Mutating a nanobody against a PilZ domain protein

An exposed glutamate sat on a strand of the target, a PilZ domain-containing protein from an unclassified Mesorhizobium. Near it lay a patch rich in isoleucine and leucine, and a loop containing proline and arginine. The binder was a nanobody, numbered here sequentially rather than by an antibody scheme. All structures and outcomes were computed, and none was checked by experiment.

Target sequence: MPEGAETRRDHRQRVLKRATIIISITSSEISCTMRNQHAGGAELKLPAETRIPTEFLLYVPVDGVAYRSVVRWRKNEKVGIQFTGVEPKPRLHYG

Starting nanobody: QVQLVESGGGLVQPGRSLRLSCAASGYPSSGLFRAWYRQAPGKQRELVASITYLGNTDYADSVKGRFTISRDNGKNTVYLQMNSLKPEDTAVYYCNVPFTNYWGQGTQVTVSS

The predicted pose of the binder on its target:
């Protein structure tokens, strides 16, 4: 499929966003990419074998926020999520 | 403005129980994480327990089986039930919203015979 053509017709400039799934305060940051973002949710891509919980915080650095997220479906490496809220950029560095 | 207010601390004998409460205001009750930390004199602050909005919990090894974290999302309040208290549990207990700089002022728990 010609990704460039569909991207330009459906969105101004589709940009794959790097994102971090935060499932606990002590560990388990999982890297993924986010696609097809809209007001109520997004599609994530991560390895098919990677397990993730039903709820998590999704930090998106380019957006400068974290989305409260609930998994709605999963098919192999693709995960559909619903945003249930927005939280400030998480403080992931230690002082 | 965010406020976290702890209550329920006190002086108790070993083997007894206390229940701590942390009422939050100015922060959404739908926030994903809530946590309890504690700090004993001369020691670094340590995580005691955490809970997610849907009720998934984590505990420090030293309190597993004795402490239970819970939350009442309708009251924007988180609790720490502390059973079988030991002198080692003596500390100031702090409520926290993880990944933020929001902390309560703390409540003292002293376990002494």
């Amino acid at each position: 499929m010609p990704e460039g053509a569909e991207t330009r017709r459906d969105h101004r400039q589709r940009v794959l966003k790097r994102a971090t799934i935060i499932i606990s305060i002590t560990s388990s940051e999982i890297s993924c990419t986010m696609r097809n973002q809209h007001a109520g949710g997004a599609e994530l891509k991560l390895p098919a074998e990677t397990r993730i919980p039903t709820e998590f915080l999704l930090y998106v650095p380019v957006d400068g926020v974290a989305y409260r997220s609930v998994v709605r479906w999963r098919k192999n490496e693709k995960v559909g999520i619903q945003f249930t809220g927005v939280e400030p950029k998480p403080r992931l560095h230690y002082g | 403005q965010v406020q976290l207010v702890e209550s329920g601390g006190g002086l108790v004998q070993p083997g007894r129980s206390l229940r701590l409460s942390c009422a939050a205001s100015g922060y959404p009750s739908s926030g994903l994480f809530r946590a309890w930390y504690r700090q004993a004199p001369g020691k670094q602050r340590e995580l005691v327990a955490s809970i997610t909005y849907l009720g998934n919990t984590d505990y420090a090894d030293s309190v597993k089986g004795r402490f239970t974290i819970s939350r009442d999302n309708g009251k924007n309040t988180v609790y720490l039930q502390m059973n079988s208290l030991k002198p080692e549990d003596t500390a100031v207990y702090y409520c926290n919203v993880p990944f933020t700089n929001y902390w309560g002022q703390g409540t003292q728990v002293t376990v002494s015979s």

At the start, the binder's CDR2 hydrogen-bonded to that glutamate, target Glu55. In CDR1, Leu32 and Phe33 shared target Leu57, while Phe99 in CDR3 lay against target Ile22, Pro90 and Leu92. Every mutation below was in the binder and was made on the baseline, meaning the best design so far.

The first design combined Ser30Val, Leu32Met, Tyr53Phe and Asp58Glu. Next to the starting nanobody, it was predicted to bind better, and it became the baseline. Met32 kept the leucine's packing against target Glu55, Phe56, Leu57 and Arg68, and its backbone hydrogen bond to target Glu87. In CDR2, Phe53 settled against target Arg68, and Glu58 hydrogen-bonded to target Ser24 and Thr26, which the shorter aspartate had not reached. These gains may have outweighed the hydrogen bonds lost between position 30 and target Arg68, and between binder Tyr27 and target Glu87.

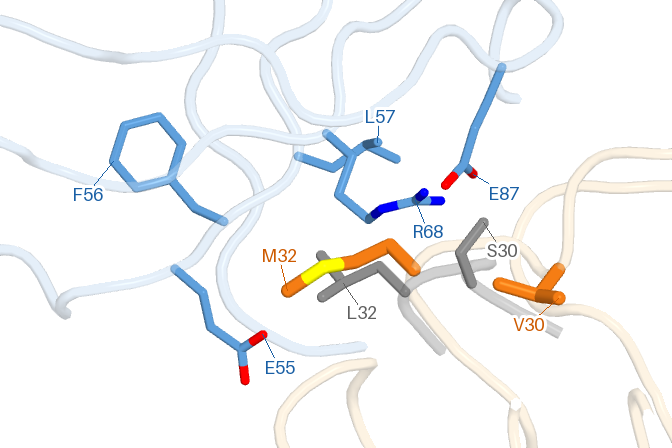
Leu32Met and Ser30Val near target Leu57, Arg68 and Glu87, with old side chains gray, new ones orange and target residues blue. The close-ups each come from a single predicted structure, whose polar contacts are dashed; the text counts only contacts that most of the models share.

With Tyr27Phe, Phe33Leu, Phe99Ala and Thr100Ser, the predicted hold on the target was far looser than the baseline's. No reliable pose emerged, so only the old contacts offered clues. Phe33 had covered target Ile22, Ile23, Ser24 and Leu57, and Phe99 had bridged target Ile22 and Ile25 to Pro90 and Leu92. Shrinking both probably left too little hydrophobic contact.

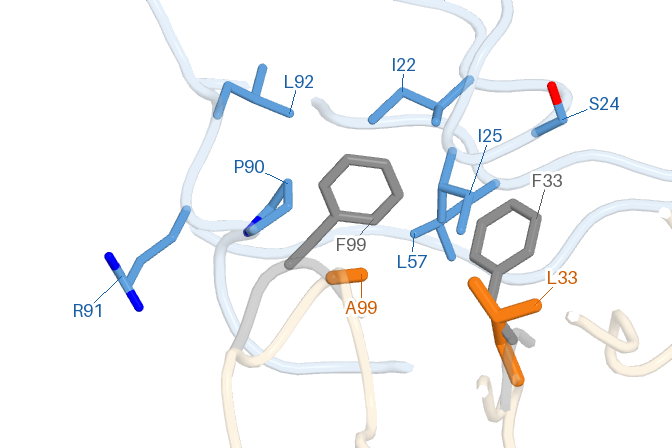
Phe99Ala and Phe33Leu, overlaid on the baseline pose, near target Ile22, Leu57 and Leu92.

Making Gly31Leu, Met32Leu, Phe33Tyr and Phe99Gly was expected to worsen binding greatly. The binder could not be placed with confidence. Leucine had already fitted position 32 at the start, so a likelier cause was Gly99, which removed the ring and made the backbone that hydrogen-bonded to target Arg91 more flexible.

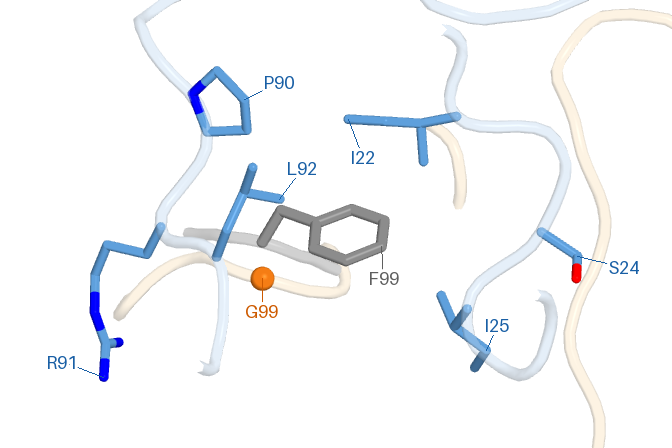
Phe99Gly, overlaid on the baseline pose, near target Ile22, Pro90 and Arg91.

After Met32Leu, Phe33Tyr, Pro98Asn and Phe99Val, the binder was predicted to hold on much more loosely. Its pose was again uncertain. Valine was hydrophobic but perhaps too short to span the patch, while Tyr33 and Asn98 brought polar groups to positions that had touched the target's isoleucines.

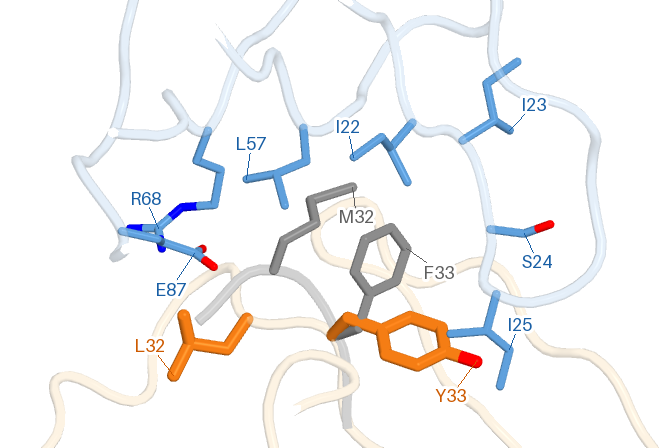
Met32Leu and Phe33Tyr, overlaid on the baseline pose, near target Ile22, Leu57 and Arg68.

Ser50Tyr, Asn56Arg, Phe99Glu and Asn101Asp together were predicted to reduce affinity sharply. No convincing complex formed. The charges might have looked complementary, since Asn56 had hydrogen-bonded to target Glu55 and Asn101 to target Arg91. However, Glu99 brought a carboxylate to a hydrophobic surface, and Tyr50 added bulk where a serine had met target Ile25.

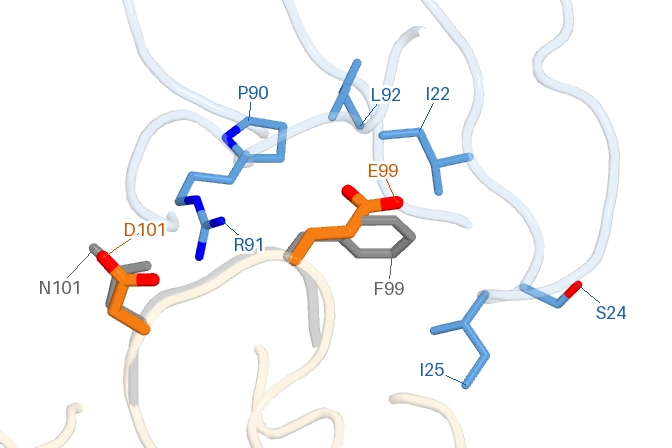
Phe99Glu and Asn101Asp, overlaid on the baseline pose, near target Ile22, Arg91 and Leu92.

The design with Tyr27Phe and Phe99Trp came out far behind the baseline in predicted binding. Trp99 kept the phenylalanine's contacts and added target Ser24. Yet Phe27 lost the tyrosine's contact with target Pro88, and Met32 came away from target Glu55, Phe56 and Leu57. New contacts from binder Ser29 and Phe53 did not compensate. The larger ring may have shifted the binder and unseated CDR1, although the change at position 27 could also have contributed.

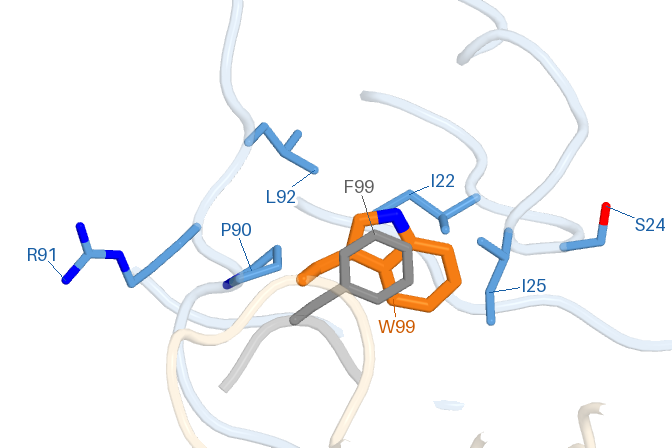
Phe99Trp near target Ile22, Ser24, Pro90 and Leu92.

Next to the baseline, the design with Ser29Ile, Gly31Asp, Ser50Thr and Thr100Ser was predicted to bind far worse. It had no dependable pose, and the old contacts explained little, since only Ser50 had made a steady one, with target Ile25. Asp31 might have been repelled by nearby target Glu87.

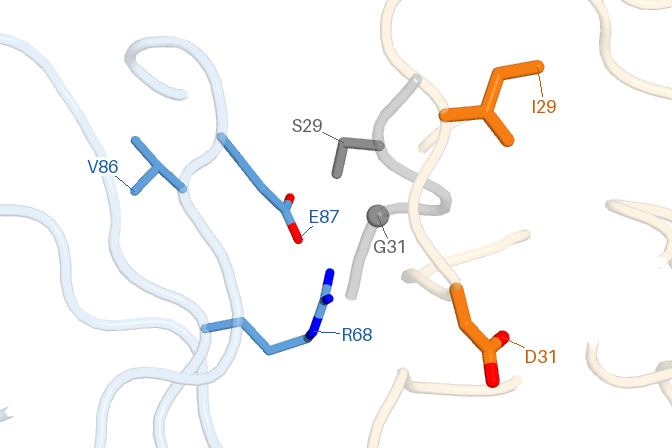
Gly31Asp and Ser29Ile, overlaid on the baseline pose, near target Arg68, Val86 and Glu87.

With Gly55Pro and Phe99Leu, the modelled hold was much looser. The complex was unresolved. Leucine lacked the flat face that Phe99 had presented to target Ile22 and Pro90, and proline may have distorted the CDR2 turn beside target Glu55.

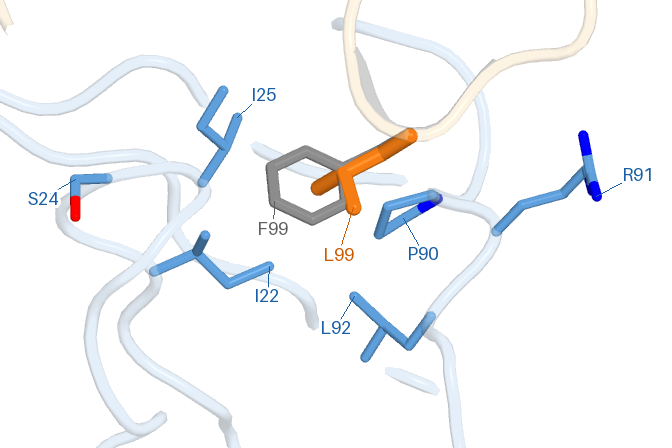
Phe99Leu, overlaid on the baseline pose, near target Ile22, Pro90 and Leu92.

Making Glu58Asp and Phe99Gly was expected to weaken binding severely. No pose could be trusted. Asp58 presumably gave up the hydrogen bonds to target Ser24 and Thr26, but the starting nanobody had docked with that aspartate, which made the missing ring the stronger suspect.

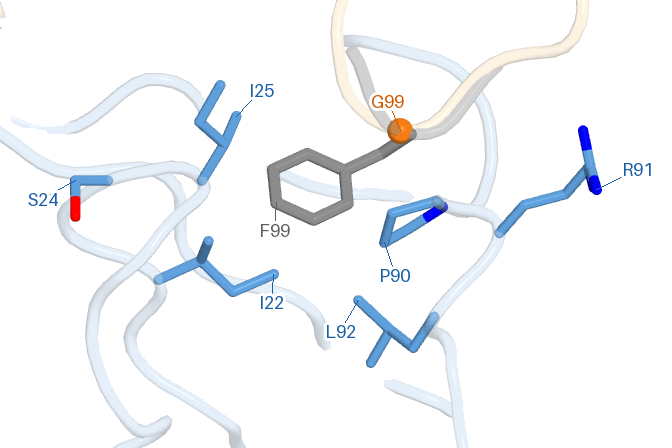
Phe99Gly, overlaid on the baseline pose, near target Ile22, Ile25 and Leu92.

After Phe53Val and Pro98Gly, the binder was predicted to hold on more tightly, and this design became the baseline. Both positions lost contact: Val53 only grazed target Arg68, and Gly98 only grazed target Ile25. Elsewhere, binder Phe33 gained packing against target Ile25, Glu58 against target Thr26, and Phe99 against target Ser24. Removing the proline may have let these residues settle closer, though neither mutation was tried alone.

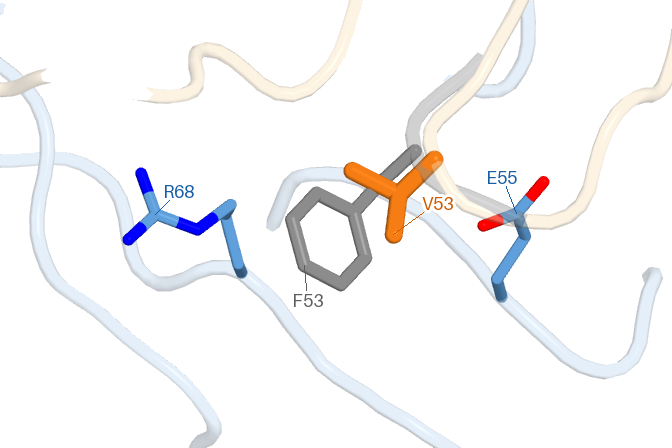
Phe53Val near target Glu55 and Arg68.

Phe33Tyr with Glu58Asp was predicted to lower affinity greatly. The binder found no clear position. Both changes were chemically modest, but both faced the target's stretch from Ile22 to Thr26. The added hydroxyl may have lacked room or a partner there, while the shorter acid probably fell short of target Ser24 and Thr26.

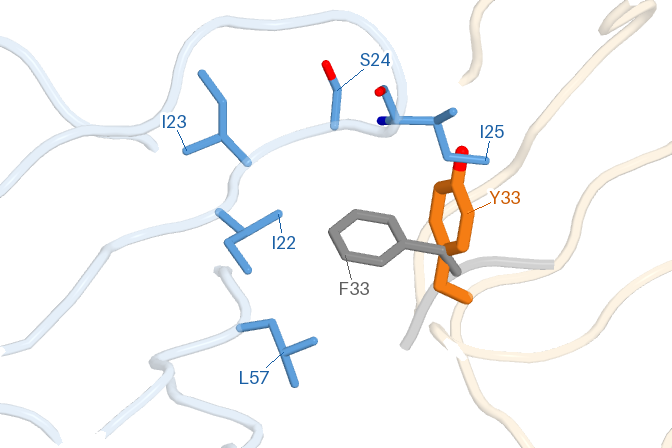
Phe33Tyr, overlaid on the baseline pose, near target Ile22, Ile23 and Leu57.

The design with Met32His and Glu58Gln fell far behind the baseline in predicted binding. Its docking was uncertain. A rigid, polar histidine probably suited target Phe56 and Leu57 less well than methionine or leucine had. Glutamine kept the glutamate's length but lost its charge, possibly weakening the bonds to target Ser24 and Thr26.

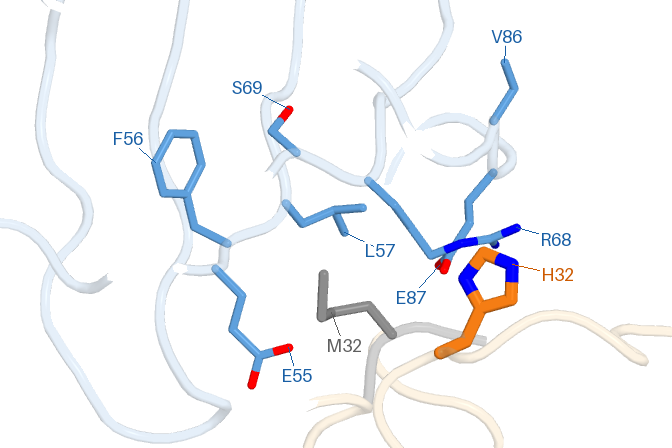
Met32His, overlaid on the baseline pose, near target Phe56, Leu57 and Arg68.

Compared with the baseline, the design with Met32Leu and Phe99Arg was predicted to bind much worse. No credible pose was found. Since Leu32 had once made the same contacts as methionine, suspicion fell on Arg99, which placed a positive charge by a hydrophobic patch and close to target Arg91.

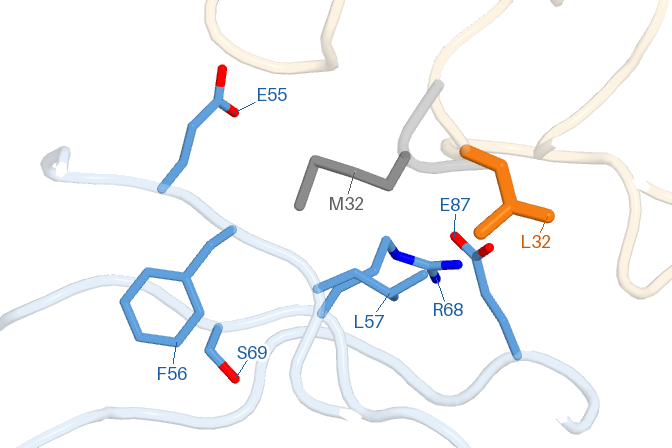
Met32Leu, overlaid on the baseline pose, near target Phe56, Leu57 and Arg68.

With Phe33Met and Asn56Tyr, the computed hold was far looser. The binder's placement was unclear. Flexible methionine may have matched target Ile22 and Leu57 less well than the ring had, and bulky tyrosine was unlikely to reproduce the asparagine's hydrogen bond to target Glu55.

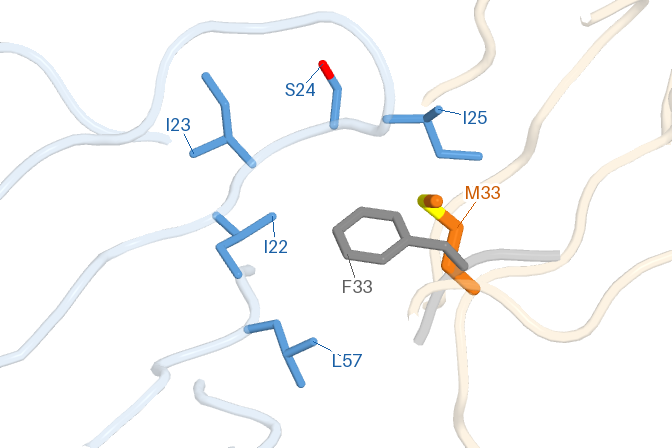
Phe33Met, overlaid on the baseline pose, near target Ile22, Ile25 and Leu57.

Making Gly55Ser and Asn101Ile was expected to worsen binding greatly. There was no reliable complex to inspect. Asn101 had rested against target Arg91, a neighbor perhaps better suited to an amide than to a branched hydrocarbon. Binder Gly55 had scarcely touched the target, but its turn may have needed glycine's backbone freedom.

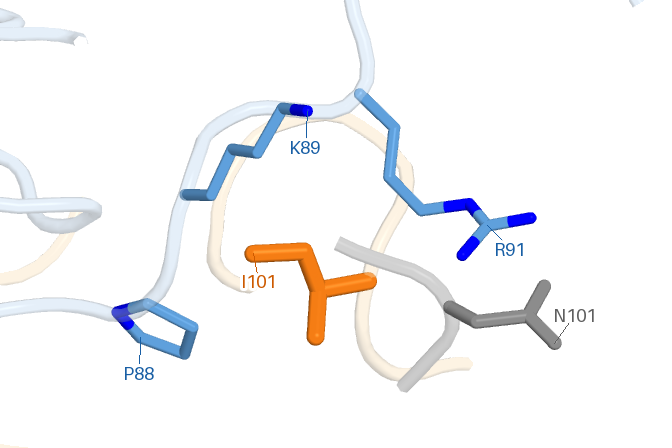
Asn101Ile, overlaid on the baseline pose, near target Pro88, Lys89 and Arg91.

After Gly31Pro and Val53Phe, the binder was predicted to hold on more tightly, and this design became the baseline. The restored Phe53 lay against target Arg68 again. Pro31, like the glycine, only brushed target Arg68 and Glu87, but binder Tyr27 now packed against target Glu87 and Pro88, and binder Pro28 against target Pro88. The proline may have helped by shaping CDR1, though its effect could not be separated from that of Phe53.

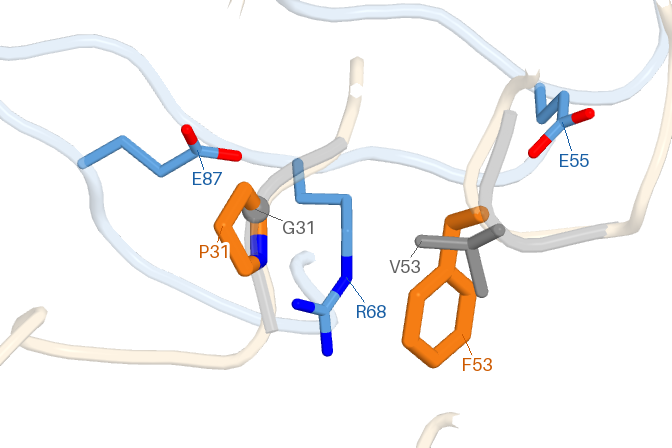
Val53Phe and Gly31Pro near target Glu55, Arg68 and Glu87.

Phe33Glu with Ser50Arg was predicted to cut affinity sharply. No well-defined pose remained. Phe33 had covered target Ile22, Ile23 and Leu57, and Ser50 had met target Ile25. Burying charges against these side chains would cost them their water and offer little in return.

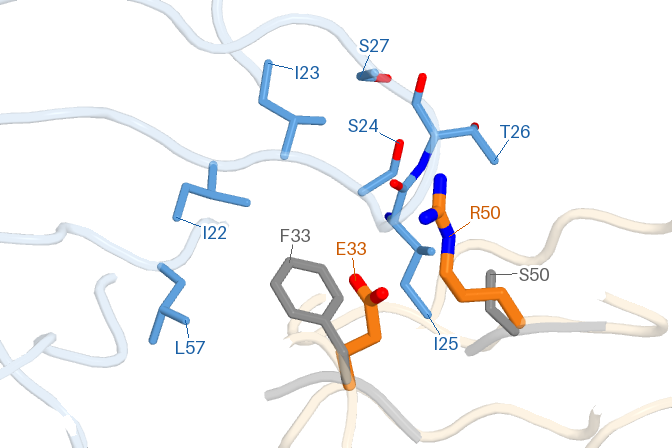
Phe33Glu and Ser50Arg, overlaid on the baseline pose, near target Ile22, Ile25 and Leu57.

The design with Phe53Ser and Leu54Phe came out far behind the baseline in predicted binding. Ser53 left target Arg68. Phe54 still touched target Glu55, but the backbone hydrogen bond from this position was gone, as was the bond from binder Thr52, and CDR1 lost some packing against target Glu87 and Pro88. Because valine had been tolerated at position 53, the disturbance around target Glu55 may have mattered more than the missing ring.

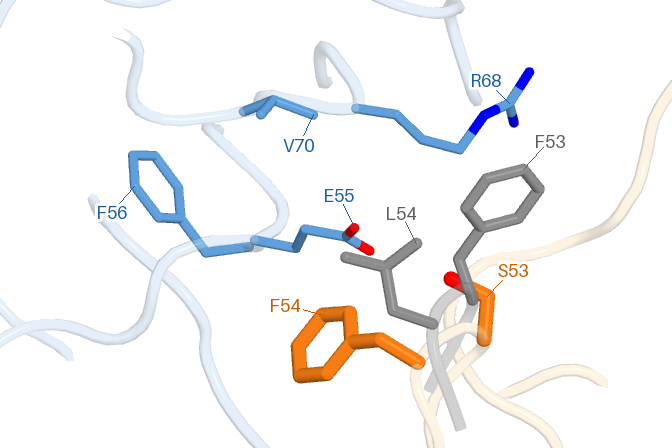
Leu54Phe and Phe53Ser near target Glu55, Phe56 and Arg68.

Next to the baseline, the design with Pro31Thr and Asn56Asp was predicted to bind far worse. Its pose was undetermined. Asp56 replaced a hydrogen-bond donor to target Glu55 with a like charge, a plausible source of repulsion, and Thr31 may have altered the shape of CDR1.

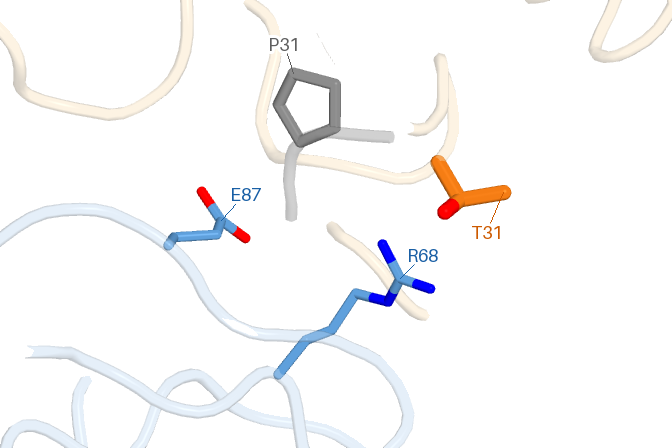
Pro31Thr, overlaid on the baseline pose, near target Arg68 and Glu87.

The best design overall was the baseline established by Gly31Pro and Val53Phe. It differed from the start by Ser30Val, Gly31Pro, Leu32Met, Tyr53Phe, Asp58Glu and Pro98Gly, and was predicted to bind far better, with a confidently modelled interface.

Final nanobody: QVQLVESGGGLVQPGRSLRLSCAASGYPSVPMFRAWYRQAPGKQRELVASITFLGNTEYADSVKGRFTISRDNGKNTVYLQMNSLKPEDTAVYYCNVGFTNYWGQGTQVTVSS

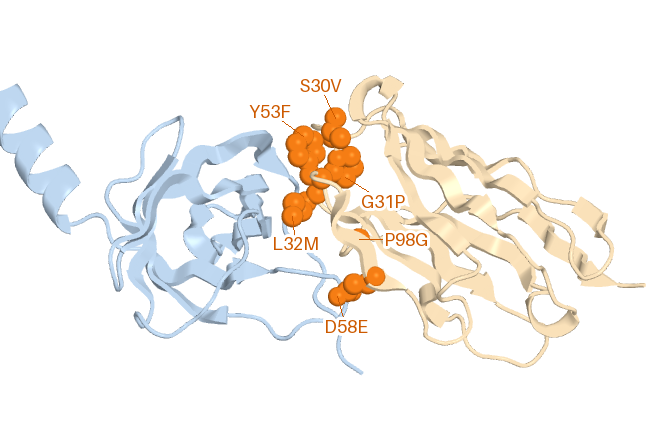
The whole final complex, with the target pale blue, the binder pale orange and side chains that differ from the start as orange spheres.

For this target, the predictions favored phenylalanine at binder positions 33 and 99, covering the hydrophobic surface around target Ile22, and methionine or leucine at position 32 against target Phe56 and Leu57. They favored Thr52, Leu54 and Asn56 for hydrogen bonding to target Glu55, and a glutamate at position 58 long enough to reach target Ser24 and Thr26. The best design also had Phe53 against target Arg68, Asn101 against target Arg91, a small Ser50 beside target Ile25, and Pro31 and Gly98 as possible shapers of its loops. Mutations always came in groups, so each preference was an inference. The predictions argued against replacing Phe33 or Phe99, even with similar residues, against charges on the hydrophobic patch, and against bulk or negative charge in the CDR2 turn facing target Glu55.